# A minibinder against a thioesterase strand edge

The surface covered by the binder was an exposed β-strand edge and a neighboring patch rich in aromatic side chains. It belonged to a putative 4-hydroxybenzoyl CoA thioesterase from Alphaproteobacteria. All structures and binding outcomes here were computed, and none was measured in an experiment.

Target sequence: MSFTTTRKVRFEHCDPAGIVFYPRYFEMLNACIEDWFDARLGHSFGAIHVGGGHAVPTARCEVRFSAPSRIEDRLALVLRPTRLGRSSLDLRIDISSEGEARLHADFTLVHVAQATGRPVGWPAPLRAAIETEIARAGDASLTQGEAPHGS

Starting binder, 69 residues: GYINPLEVFVNSEEAPEIQKRIDPDGYSFDIKVEQFFDKDGNLMLRIVFDSLKDPTKKLSGVIPIPPDQ

Folding the sequences together gives this model.
């Protein structure tokens, strides 16, 4: 099951013609990722970054724009985690409005220690939460609803 | 402290200029962003823009993190 949020395009997002200026989408995408961490993983960016001594920077992203968005459009952002590494996480966000695609974004996030700037493994509770989310989003073959250990 | 590489790019002087050169309407291109460490260990951000309308239009650049003063 994917994670969905809604955002209204406002004047602050737009150029003088009322079309979203592309860097503003990155602010929306980052907010969606932070909201997902808080709502679905139970580990907010605030808890991780402030006092937690870690960070989750974007190591890589790719965004393909399909169509413009205009002031007062209502955007649907759909987030799906796709792959979990030891210290990395791949996810996809699709943005649409009233069924029309606006962009697709693929991200790779990395868990790092702030003191060194270097990758470190996901803490066990956070890793488990991400694994659960990936299973919900992409699993086409949950047989009998059991993990292998449970069968 | 932590610095978000995408936030560095989106707030840079390069972001609006690249849009004008690739696609002034701002919705017919791909953006690829990747952070890496250079040979001296400095954190860098590589950005590549490809026009969907004109396959000969491709722009790329490298931005240090944190940005130069």
């Amino acid at each position: 099951m994917s994670f969905t949020t809604t955002r209204k395009v406002r004047f602050e997002h737009c150029d003088p013609a009322g079309i979203v200026f592309y860097p503003r989408y990155f602010e929306m995408l980052n907010a969606c990722i932070e909201d997902w961490f808080d709502a679905r993983l139970g580990h907010s960016f605030g808890a991780i970054h402030v006092g937690g001594g870690h960070a989750v920077p974007t190591a890589r992203c790719e965004v393909r724009f399909s169509a413009p968005s205009r002031i007062e459009d209502r955007l649907a952002l759909v987030l799906r985690p796709t792959r979990l590494g030891r210290s990395s996480l791949d996810l996809r966000i699709d943005i649409s409005s009233e069924g029309e695609a606006r962009l697709h974004a693929d991200f790779t996030l990395v868990h790092v220690a702030q003191a060194t700037g270097r990758p470190v493994g996901w803490p066990a509770p956070l890793r488990a939460a991400i694994e659960t989310e990936i299973a919900r989003a992409g699993d086409a073959s949950l047989t009998q609803g059991e993990a292998p250990h449970g069968s | 402290g932590y610095i978000n590489p995408l936030e560095v790019f989106v707030n840079s002087e390069e972001a609006p200029e690249i849009q004008k050169r690739i696609d002034p309407d701002g919705y017919s291109f791909d953006i690829k962003v990747e952070q890496f460490f250079d040979k001296d260990g400095n954190l860098m951000l590589r950005i590549v823009f490809d026009s969907l309308k004109d396959p000969t239009k491709k722009l790329s650049g490298v931005i240090p993190i944190p940005p130069d003063q």

Binder strand 1 paired with the target's edge, the backbones of F29, I31, V33 and Q35 hydrogen-bonding to target F65, V63, C61 and A59, respectively. Binder helices 1 and 2 covered target F21, Y22 and F26. Each design was made from, and compared with, the best one so far, called the parent.

## The paired strand and the aromatic patch

The binder was altered by D30P in strand 1 and L52I in a loop. Its predicted grip on the target was greatly loosened. Both original residues had rested against target R64, with D30 forming a salt bridge, and the variant could not be placed reliably. Proline removes the charge and a backbone NH, and may have distorted the pairing strand, although its effect was not separated from that of L52I.

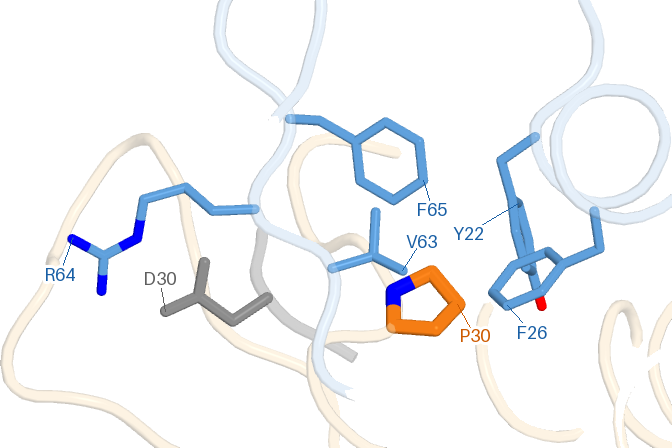
D30P laid onto the parent's pose, with the old side chain gray, the new one orange, and target Y22, F26, V63, R64 and F65 blue. Only one of the repeated predictions is pictured each time, with dashes for its possible hydrogen bonds; only those that persist from model to model count as bonds in the text.

Adding F9H in helix 1 and I18F in helix 2 was predicted to make binding weaker. Binder F9 had packed against target Y22, which I18 only grazed, and no dependable complex emerged after the edits. Histidine is smaller and more polar than phenylalanine and may have covered the tyrosine less well, but either edit could have contributed.

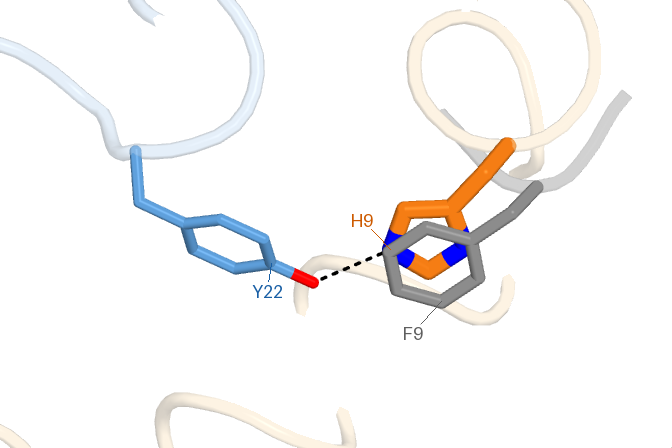
F9H beside target Y22.

P5W, in helix 1, was evaluated for its effect on binding, and the computed call was neutral. The proline had brushed target P57 and T58, whereas tryptophan settled against T58. Binder Y27 gained a backbone hydrogen bond to target S66, while binder Y2 and L6 lost contact with target H49 and F107, respectively. Gains and losses may have canceled, and the edit was not kept.

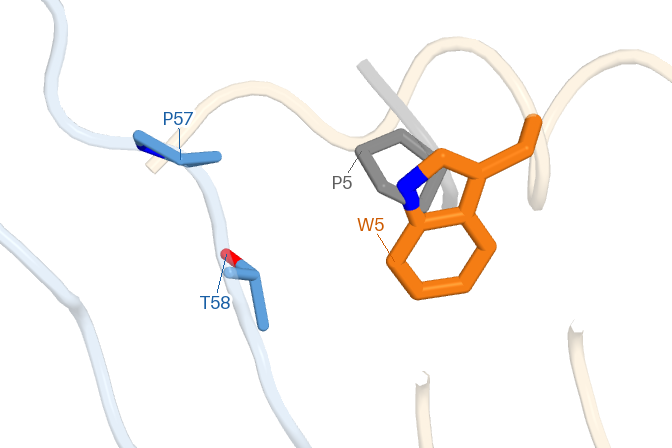
P5W with target P57 and T58.

For F9E together with A15M in helix 2, the bottom line was poorer predicted binding. Target Y22 had met both the ring of binder F9 and the backbone of A15, but the variant's position was uncertain. Putting a carboxylate where an aromatic ring had been was a plausible cause, though the pair left the role of methionine open.

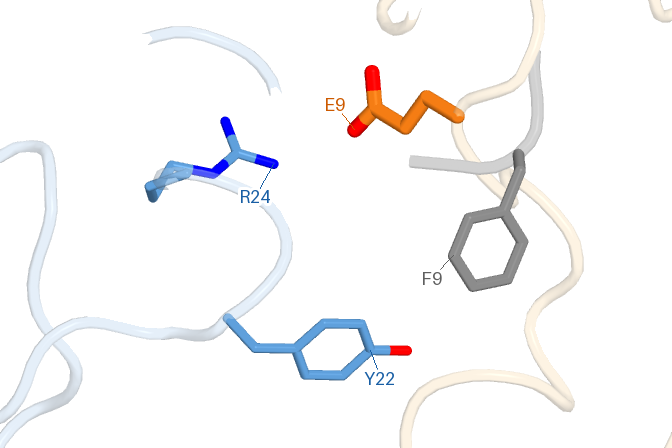
F9E laid onto the parent's pose, near target Y22 and R24.

The predicted affinity conferred by V10I and V33E trailed that of the parent. In helix 1, V10 had nestled against target P23 and F26, while V33 in strand 1 paired with target C61. The new contacts could not be established. Isoleucine may have crowded the patch, or glutamate, a poorer strand former than valine, may have unsettled the pairing.

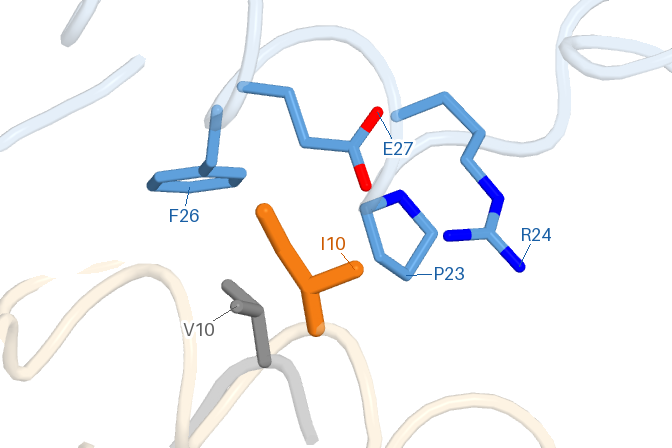
V10I among target P23, R24, F26 and E27.

## The N-terminal loop and the helical face

The edit Y2R, in the binder's N-terminal loop, loosened the modelled grip. Tyrosine had lain across target H49, A55 and P57, and the arginine variant found no convincing placement. Alanine and proline offer nonpolar surface, which probably suited a ring better than a flexible, charged side chain.

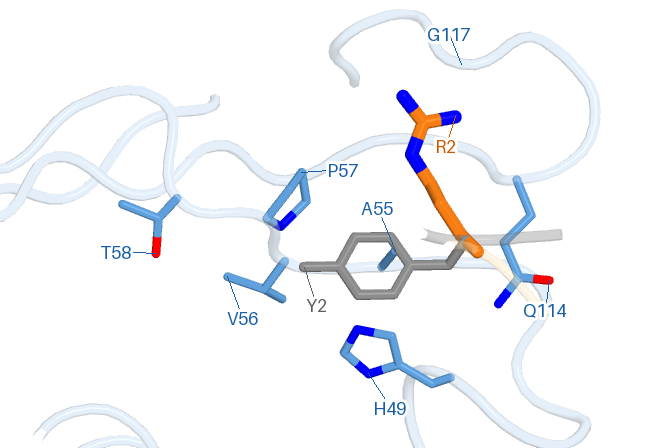
Y2R and its target surroundings, including H49, A55, P57 and Q114.

Adding F9E alone was expected, from the calculation, to weaken binding. It removed the ring that had leaned on target Y22, and the binding mode became unclear. Glutamate was thus unfavorable even without A15M, probably because it gave up aromatic packing and was costly to withdraw from water.

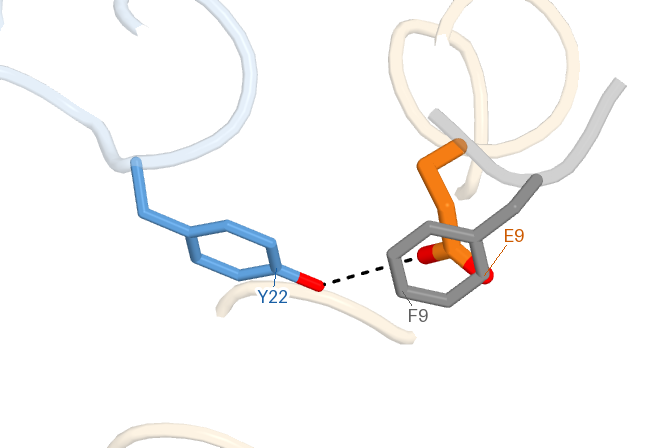
F9E next to target Y22.

When Q19M in helix 2 was evaluated, the prediction was unfavorable. Glutamine had lain against target F21 and Y22, but methionine yielded no trustworthy arrangement. Although methionine often packs well against rings, greater hydrophobicity did not help here, suggesting that the shape or polarity of the amide mattered.

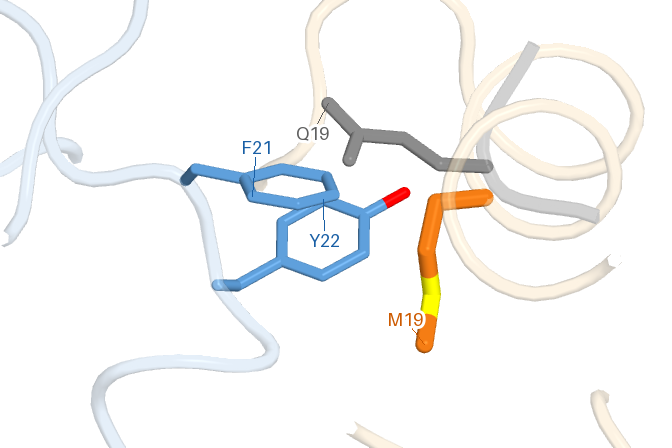
Q19M with target F21 and Y22.

The net result of L6E in helix 1 and L52F in the loop was poorer computed binding. Binder L6 had occupied a hydrophobic site formed by target F26, C61 and F107, and L52 had touched target R64. The variant lacked a well-defined pose. Burying a charge at position 6 was the likelier problem, although L52F could not be cleared.

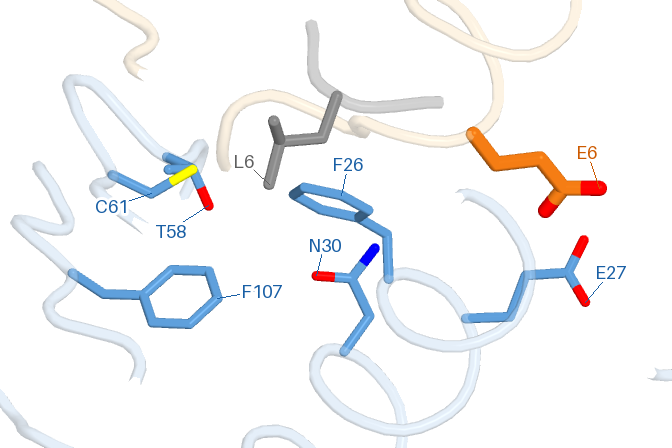
L6E laid onto the parent's pose, with target residues including F26, T58, C61 and F107.

With Q19T, predicted affinity fell below the parent's. No reliable structure showed whether the contacts with target F21 and Y22 survived. Threonine is shorter than glutamine, and its β-branch is poorly suited to helices. Since the longer, helix-friendly methionine also lost ground, a specific fit of glutamine seemed the better explanation.

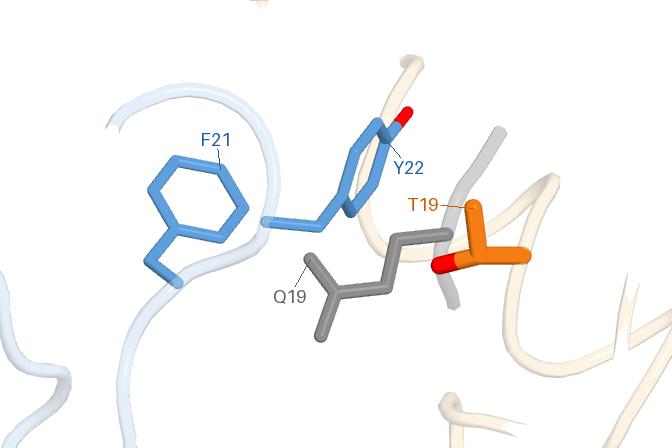
Q19T beside target F21 and Y22.

## The binder's sheet and its loops

The binder was altered by F49W in strand 2 and by L52V, and its predicted grip stayed about as it was. Phenylalanine had packed against target Y22, whereas tryptophan, which carries a ring NH, hydrogen-bonded to it. The shorter valine lost leucine's steady contact with target R64. The effects were either small or offsetting, and the parent was retained.

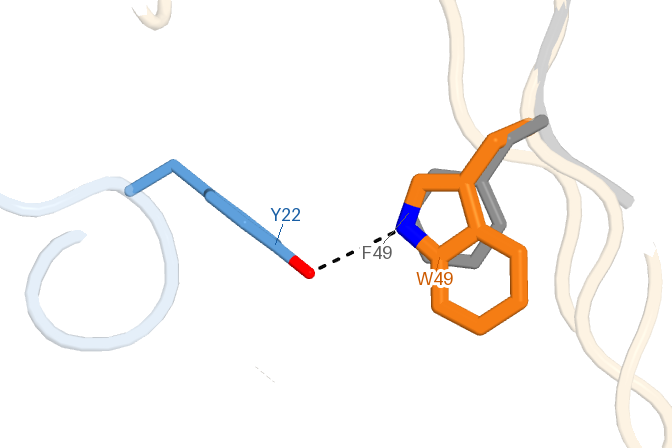
F49W next to target Y22.

Adding Y2I and Q35I was predicted to make little difference to binding. Binder I2 kept the contact with target A55 and traded H49 and P57 for Q114. In strand 1, I35 preserved both the packing and the backbone hydrogen bond with target A59, illustrating how strand pairing can survive a change of side chain. Neither edit was carried forward.

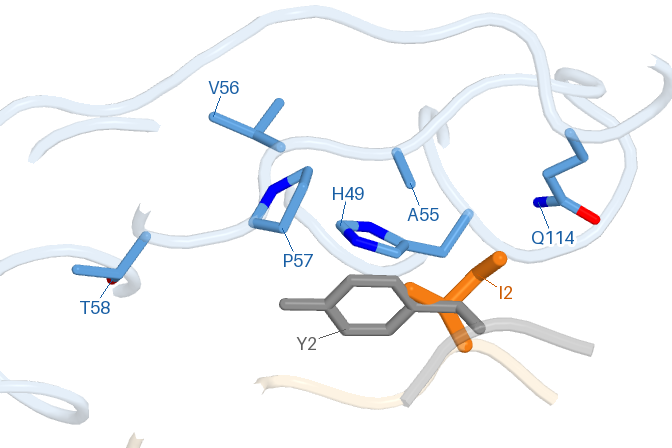
Y2I near target residues including H49, A55, P57 and Q114.

Q19T was evaluated together with the loop edit K39P, and the computed verdict was unfavorable. Binder K39 had made no lasting target contact, whereas Q19 had met target F21 and Y22. The variant's placement was doubtful. Q19T alone had already been detrimental, so no additional harm from proline was needed to explain the result.

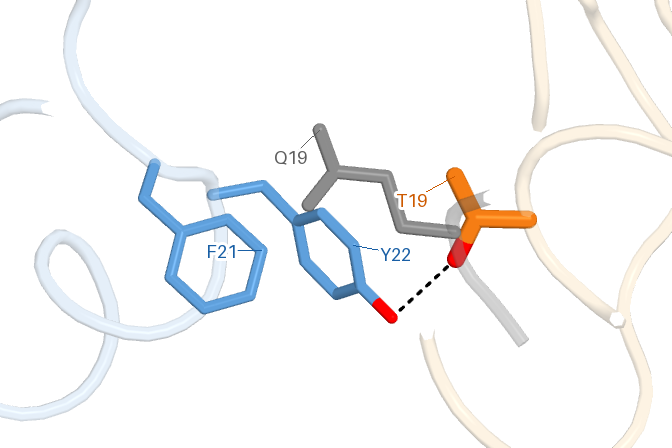
Q19T, from the design also carrying K39P, with target F21 and Y22.

## The helices and the interface rim

The bottom line on A15F, in helix 2, was greatly improved predicted binding. Position 15 kept its backbone hydrogen bond to target Y22, and elsewhere binder P5 came to rest on target P57. The ring itself gained no steady packing against the target, so the contacts did not explain so large an effect. It may have helped seat the helices. This design became the parent.

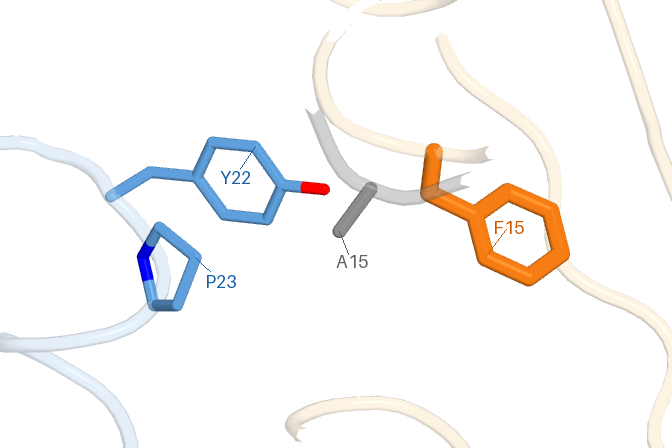
A15F beside target Y22 and P23.

The computed affinity conferred by Y2R trailed that of the new parent by a wide margin. Tyrosine had again covered target H49, A55 and P57, and arginine again left the complex unresolved. The repeat in a second background supported the inference that this surface suited an uncharged side chain.

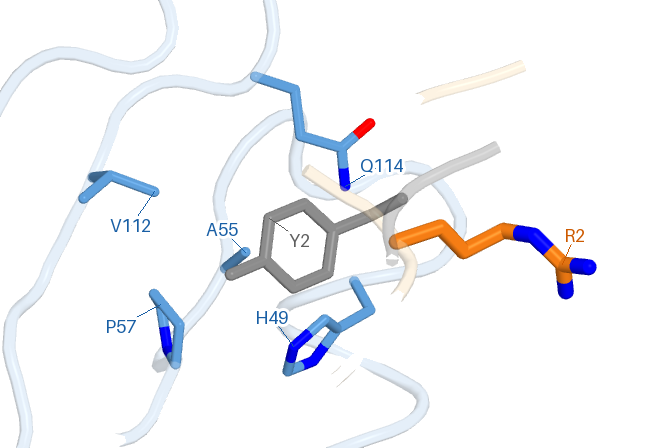
Y2R among target H49, A55, P57, V112 and Q114.

The binder was next altered by I18F and D30E, which tightened its predicted grip. Neither residue at position 18 touched the target consistently. Like the aspartate, binder E30 lay against target R64 and near the like-charged target E62, but it lacked the salt bridge. These contacts did not account for the gain, and neither edit could be credited alone. Both joined A15F in the parent.

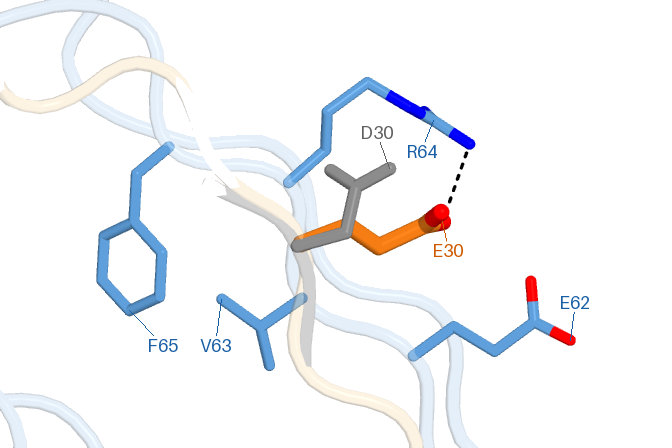
D30E with target E62, V63, R64 and F65.

Adding V8L in helix 1 and S12P in the following loop was predicted to make binding much weaker. Neither original residue had a persistent target contact, yet the variant could not be positioned with confidence. The cause may have been internal, with proline restricting the turn between the helices or leucine disturbing their packing.

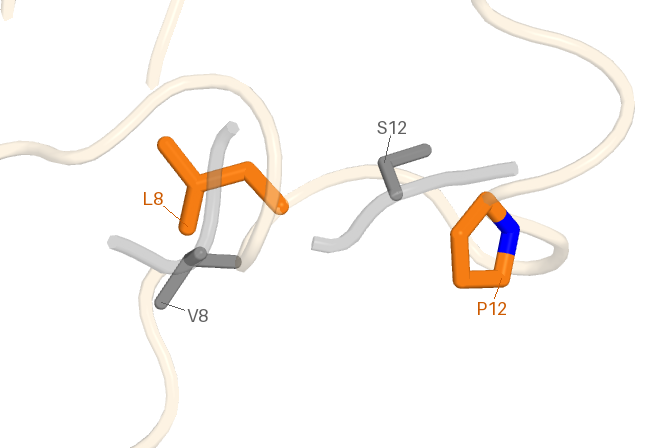
V8L and S12P laid onto the parent's pose, with no target residue close enough to draw.

N11F, in helix 1, was evaluated, and the modelled effect on binding was unfavorable. Neither side chain engaged the target steadily, but contacts shifted elsewhere. Binder Y2 left target A55 for A59, V110 and V112, while binder P5 and L6 lost target P57 and T58, respectively. The ring may have indirectly changed how the helix sat, and the edit was dropped.

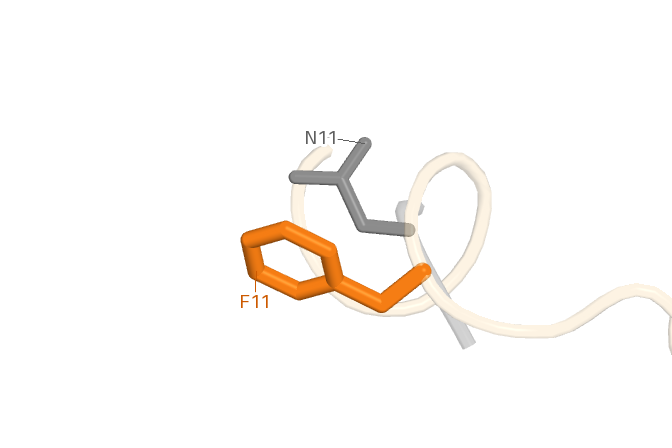
N11F with the parent laid onto the new pose and no target residue near enough to draw.

## The whole interface

The best design carried A15F, I18F and D30E. Its interface was modelled with confidence, and it was predicted to bind far better than the starting binder.

Final sequence: GYINPLEVFVNSEEFPEFQKRIDPDGYSFEIKVEQFFDKDGNLMLRIVFDSLKDPTKKLSGVIPIPPDQ

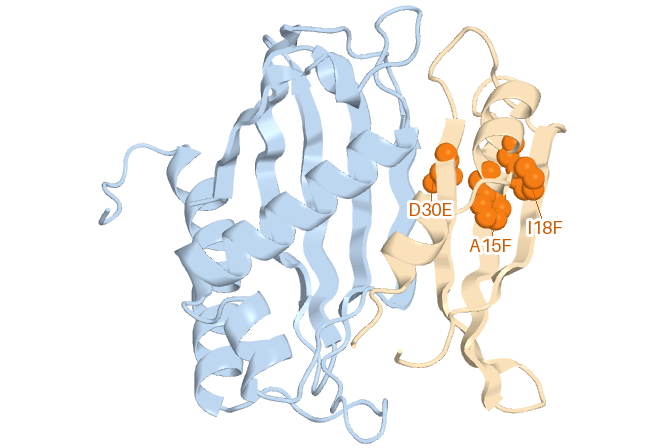
The final complex, with the target pale blue, the binder pale orange, and the side chains changed by A15F, I18F and D30E as orange spheres.

The predictions favored a regular binder strand, with positions 29, 31, 33 and 35 paired to the target's edge and hydrophobic F29 and I31 against target F65. Beside it, they favored nonpolar side chains at binder positions 6, 9 and 10 over target F26 and Y22, with phenylalanine at 9, along with glutamine at 19 and an uncharged packing residue at 2. Phenylalanine at 15 gave the clearest single gain, and F18 with E30 added to it as a pair, even without the salt bridge.

The predictions argued against arginine at binder position 2, glutamate at 9, methionine or threonine at 19, and phenylalanine at 11. Less certainly, because these came with other edits, they also disfavored glutamate at 6 or 33, histidine at 9, and proline in the pairing strand or the turn between the helices.